# Antibody Fv substitutions at the surface of Yersinia SpiC

The target is the Yersinia pathogenicity island chaperone protein SpiC, or possibly one domain of it: MLEILKIQPLIRNVDLSDANIMSFTLNGLPAKAINYGHSICIGFVFIEKKMISDSVVHHISLMLVALEDTQDFALQIERDYWWLWYRHTPDERNSIDNERQRLSIELERIHSFIQILNSFEITINAPEVRISTKRKTDAHRVVS

The starting binder is an antibody Fv: VH: QVQLQESGPGLVKPSETLSLTCTVSGFSVSSYSVHWVRQAPGKGLEWLGVIGVDGKTDYNTPFTSRLTISVDTSKNQFSLKLSSVTAADTAVYYCARLGFFLLDHWGQGTLVTVSS VL: EIVLTQSPDFQSVTPKEKVTITCRASQSVFHFLHWYQQKPDQSPKLLIKHAATLLSGIPSRFSGSGSGTDFTLTINSLEAEDAATYYCQQDDEEPITFGQGTKLEIK

The site on SpiC centers on strands. Target P30, V45, F46, I47, Y81 and W83 offer a largely hydrophobic surface, bordered by charged residues such as K32, E48, K50, R79 and D80. The heavy chain reaches the helical stretch at target K50 and M51, while the light chain extends toward target S23 to T25 and the loop carrying N13 and D15.

Binder residues are marked heavy or light and numbered sequentially along each chain. Each design is built on and compared with the parent, the best design so far. All structures and binding outcomes here are computed, not measured.

## Heavy S31N + heavy Y32I

Both substitutions fall in CDR-H1, where heavy S31 grazes target M51 and I124 to A126, and heavy Y32 rests against target M51. Computed binding is weaker. No reliable pose emerges to show why. Losing the aromatic ring against methionine may matter, but the two substitutions cannot be separated.

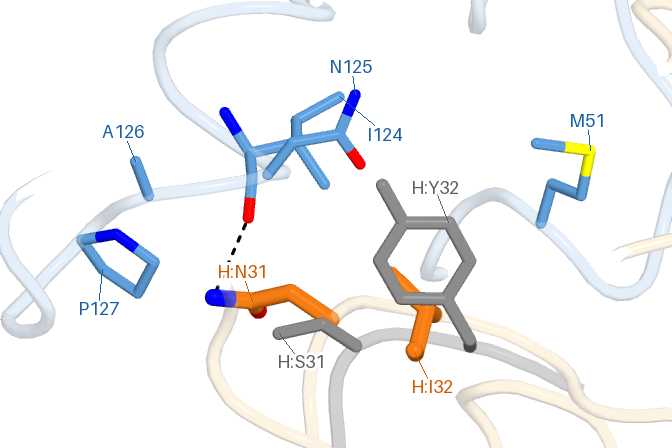
Heavy S31N + heavy Y32I near target M51 and I124 to P127, with old side chains gray, new ones orange and target residues blue. Here and below, any dashes link polar atoms that lie close in one sampled model; only those that persist from model to model count as bonds in the text.

## Heavy G52E + light E94I

Heavy G52 in CDR-H2 brushes target K50. Light E94 in CDR-L3 makes a backbone hydrogen bond to target D80, while lying near the like charges of target E48 and D80. The complex is likely far looser than the parent's, and its arrangement is uncertain. Glutamate may not fit where glycine sat, or isoleucine may suit the charged surroundings poorly.

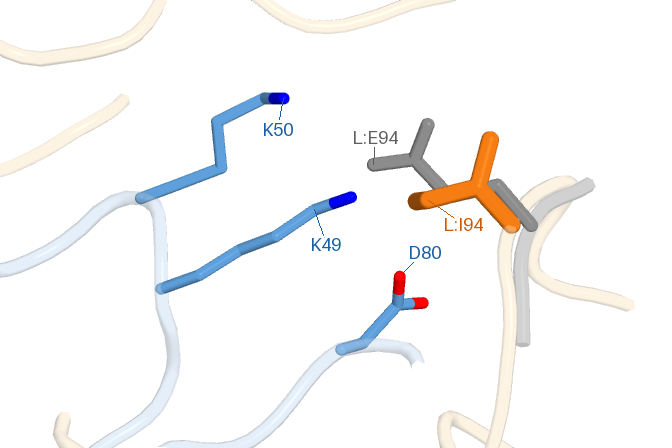
Light E94I, laid onto the parent's pose, with target K49, K50 and D80.

## Heavy S28T + light H31N

Heavy S28 in CDR-H1 has no lasting contact with SpiC, whereas light H31 in CDR-L1 lies against target F24, T25 and P30. Following these substitutions, the Fv is predicted to bind much more weakly. It has no dependable pose. The histidine is the likelier cause given its contacts, though this pair does not isolate it.

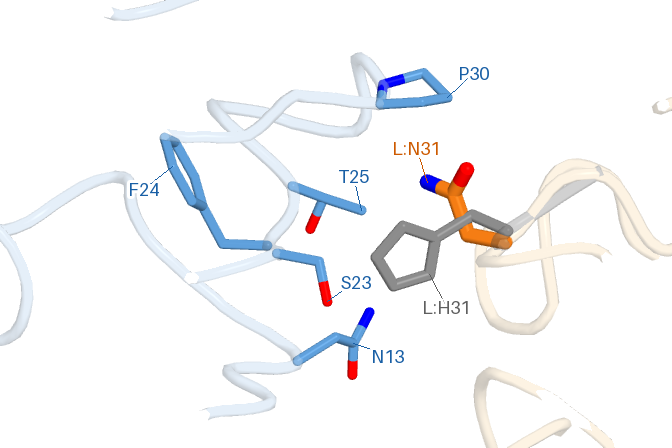
Light H31N, laid onto the parent's pose, with target N13, S23 to T25 and P30.

## Light H31I

Here light H31 changes alone, putting a branched hydrophobic side chain where the ring meets target F24, T25 and P30. Predicted engagement of SpiC falls sharply, again without a trustworthy pose. Hydrophobic bulk seems a poor replacement for histidine, which is flat and can form hydrogen bonds.

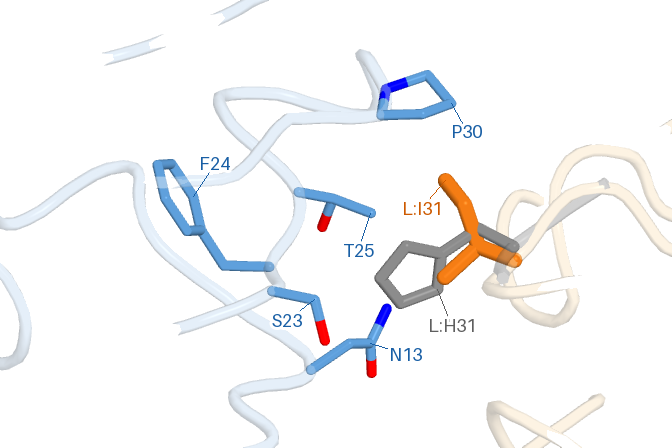
Light H31I, overlaid on the parent's pose, with target N13, S23 to T25 and P30.

## Heavy S33A + heavy F100R

Heavy S33 in CDR-H1 touches target K50, and heavy F100 in CDR-H3 lies against target I47, N118 and E121. This variant is predicted to associate far more readily than the parent, and both substitutions are carried forward.

Heavy A33 keeps the contact with target K50, heavy R100 rests on target N118, and light D91 gains a backbone hydrogen bond to target Y81. Arginine may suit this partly polar patch better than phenylalanine, but the alanine could also contribute.

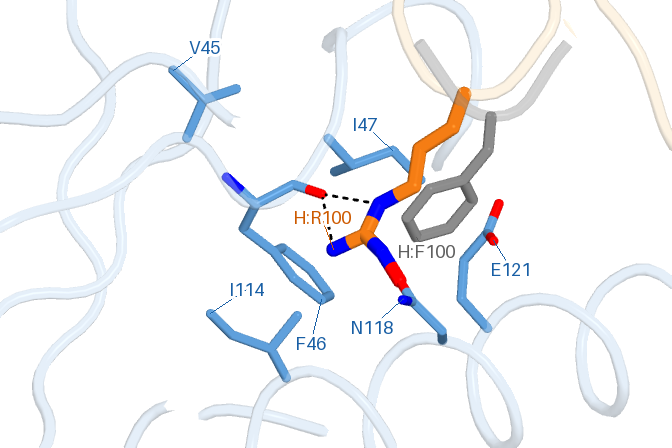
Heavy F100R with target V45 to I47, I114, N118 and E121.

## Heavy S28L

Leucine replaces heavy S28, which still has no stable partner on SpiC. In sum, the prediction is a neutral change, and the parent stays. Heavy L28 finds no steady contact either, which probably explains the result. Elsewhere, light H31 trades its hydrogen bonds with target N13 and the F24 backbone for bonding to the N13 backbone.

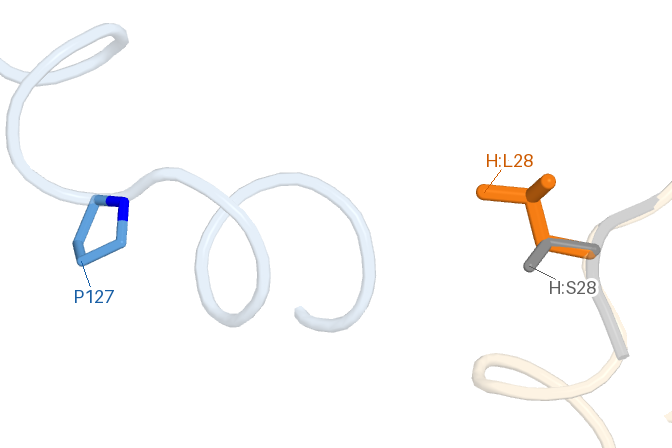
Heavy S28L with target P127.

## Heavy L98F

Heavy L98 in CDR-H3 sits against target E48 and M51. With phenylalanine there, computed binding is weaker. The ring touches the same residues, while light H31 loses its hydrogen bond to target N13 and light E93 gains contact with target R79. The local contacts do not explain the loss, although a bulkier side chain might shift how the Fv sits.

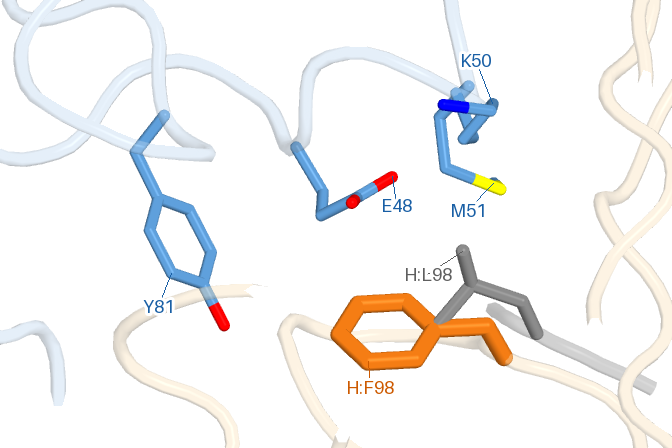
Heavy L98F with target E48, K50, M51 and Y81.

## Heavy D58Q + heavy L98F

The same phenylalanine now accompanies a substitution at heavy D58 in CDR-H2, which forms a salt bridge with target K50. The modelled complex is far looser than the parent's.

Heavy F98 still meets target E48 and M51, but neutral heavy Q58 only skims target K50. Since heavy L98F alone costs less on this same parent, the additional loss probably reflects the missing salt bridge.

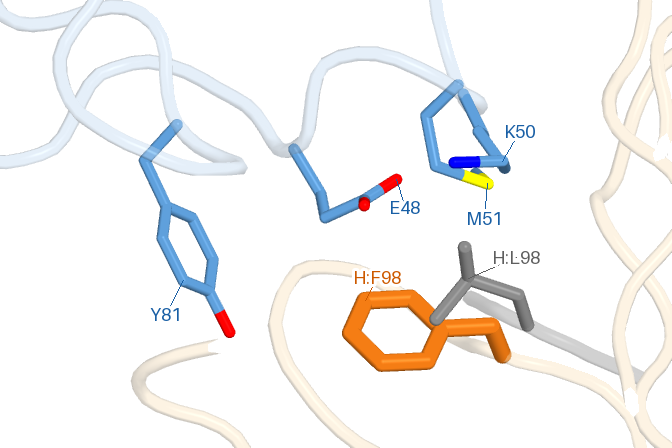
Heavy L98F in the paired design, with target E48, K50, M51 and Y81.

## Heavy F101L

Heavy F101 in CDR-H3 spreads across target L29, V45, F46, I47 and Y81. Following the change to leucine, the Fv is predicted to bind more strongly, and this design becomes the parent.

Heavy L101 retains target V45, I47 and Y81 and gives up the others. A smaller, more flexible hydrophobic side chain may settle into this patch more comfortably, even though it reaches less of it.

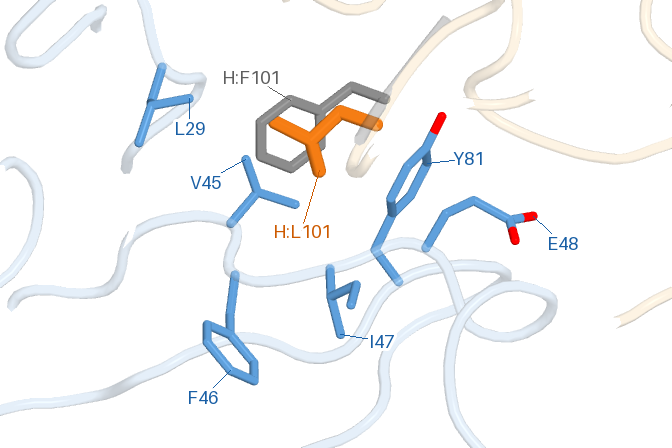
Heavy F101L with target L29, V45 to E48 and Y81.

## Light D91M

Light D91 in CDR-L3 holds target Y81 through both side-chain and backbone hydrogen bonds. With methionine, predicted engagement wanes. Only the backbone bond survives, and light H31 loses contact with target P30. New contacts elsewhere, including a backbone hydrogen bond from heavy L101 to target E48, apparently do not compensate.

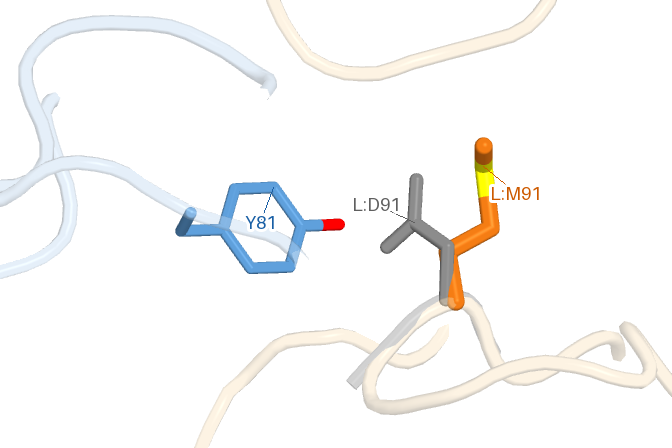
Light D91M with target Y81.

## Light D91G

Glycine removes altogether the light D91 side chain that bonds to target Y81. The variant is expected to associate less readily than the parent. Again only the backbone bond remains, and light H31 slips away from target N13 and T25. That a long side chain and an absent one both lose ground suggests that the aspartate's hydrogen bond matters.

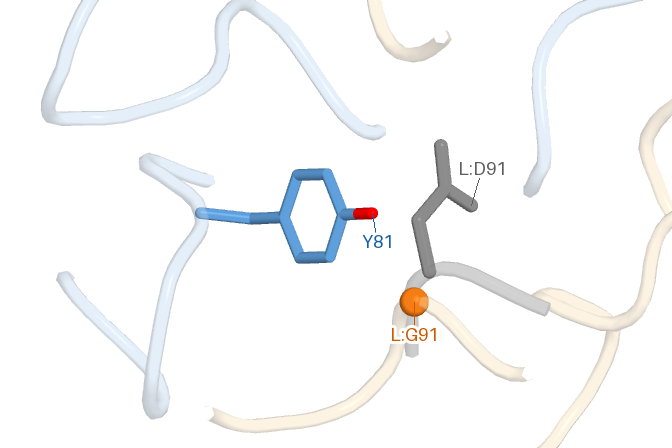
Light D91G with target Y81.

## Heavy L98F + light F32W

Both residues grow: heavy L98, against target E48 and M51, and light F32 in CDR-L1, nestled among target P30, V45, Y81 and W83. The prediction amounts to a large setback, with no reliable pose. Tryptophan may overfill its space, but heavy L98F is unfavorable on an earlier parent, so the blame cannot be divided cleanly.

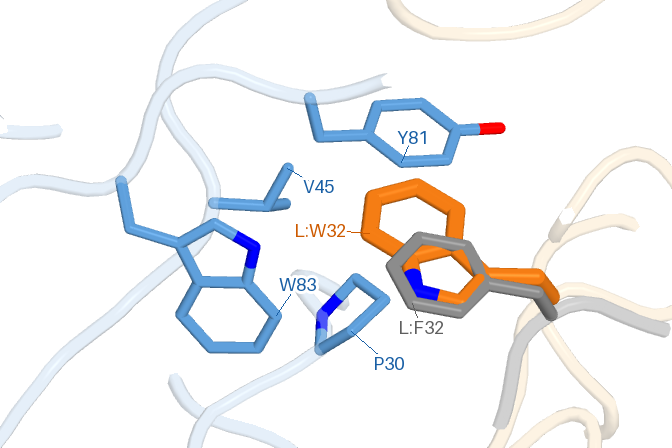
Light F32W, laid onto the parent's pose, with target P30, V45, Y81 and W83.

## Heavy L101W

Tryptophan replaces heavy L101, which contacts target V45, I47 and Y81. Computed binding is weaker. The indole meets target L29, V45 and F46 instead, and light D91 loses its backbone bond to target Y81, although heavy K56 gains a salt bridge to target D54. Leucine outranks both aromatic residues tried here, suggesting a preference for moderate size.

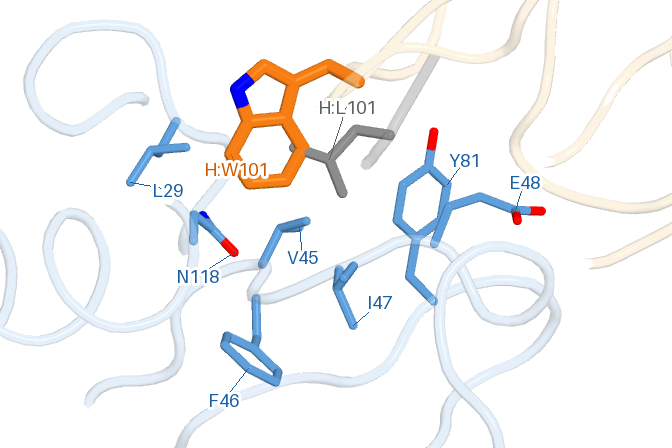
Heavy L101W with target L29, V45 to E48, Y81 and N118.

## Light F30E

In the current parent, light F30 in CDR-L1 leans only on target S23. With glutamate there, the complex is predicted to be tighter, and the substitution is kept.

Light E30 forms a salt bridge with target K32. This pairing seems to outweigh both the nearby negative charge of target E78 and the loss of the hydrogen bond from light H31 to the target F24 backbone.

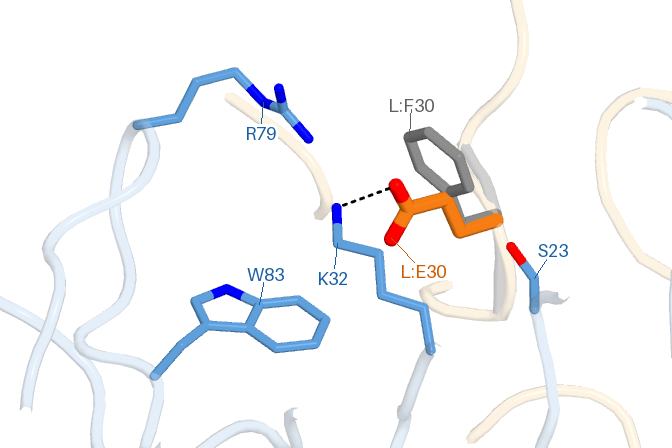
Light F30E with target S23, K32, R79 and W83.

## Light H31G

Light H31 now hydrogen-bonds to the backbone of target N13 and lies along target S23, F24, T25 and P30. Following its replacement by glycine, the Fv is predicted to bind more weakly.

Light G31 scarcely reaches target P30. Light G66 gains a backbone hydrogen bond to target N13, but light S67 loses its bond to target D15. Together with the asparagine and isoleucine designs, this suggests that histidine supplies a useful combination of shape and polarity.

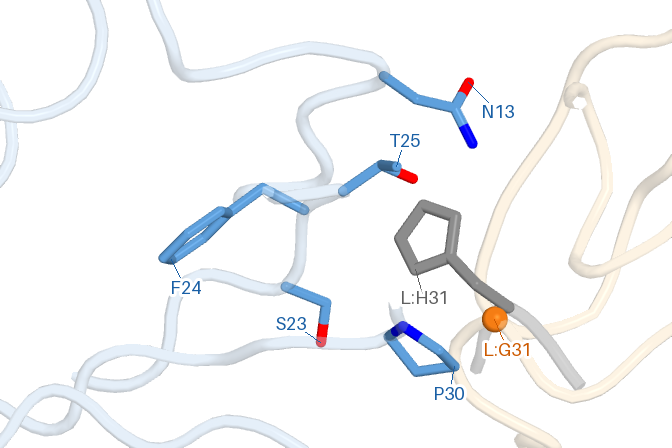
Light H31G with target N13, S23 to T25 and P30.

## What SpiC wants from a binder

The highest-ranked design carries heavy S33A + heavy F100R + heavy F101L + light F30E. It has a confidently modelled interface and is predicted to bind far better than the start.

Its sequence is: VH: QVQLQESGPGLVKPSETLSLTCTVSGFSVSSYAVHWVRQAPGKGLEWLGVIGVDGKTDYNTPFTSRLTISVDTSKNQFSLKLSSVTAADTAVYYCARLGRLLLDHWGQGTLVTVSS VL: EIVLTQSPDFQSVTPKEKVTITCRASQSVEHFLHWYQQKPDQSPKLLIKHAATLLSGIPSRFSGSGSGTDFTLTINSLEAEDAATYYCQQDDEEPITFGQGTKLEIK

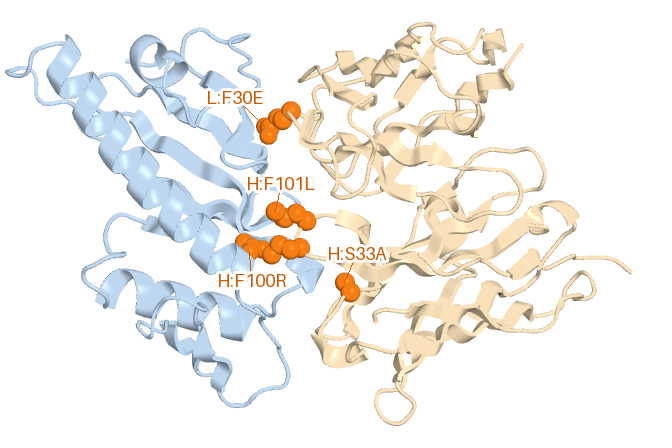
The whole final complex, with SpiC pale blue, the Fv pale orange and side chains that differ from the start as orange spheres.

The predictions favor a hydrophobic center of moderate bulk: leucine at heavy 101 against target V45, I47 and Y81, leucine at heavy 98 beside target M51, and probably phenylalanine at light 32. Around it they favor specific polar partners, with light H31 along target S23 to T25, light D91 bonded to target Y81, and the acidic heavy D58 and light E30 facing target K50 and K32, respectively. Heavy A33 and heavy R100 are favored as a pair, the arginine bonding to the target F46 backbone in the final model.

They disfavor aromatic residues at heavy 98 and 101, replacing light H31, and giving up the aspartates at heavy 58 or light 91. The pairs heavy S31N + heavy Y32I and heavy G52E + light E94I are also disfavored, while leucine at heavy 28, outside the contact surface, offers no predicted gain.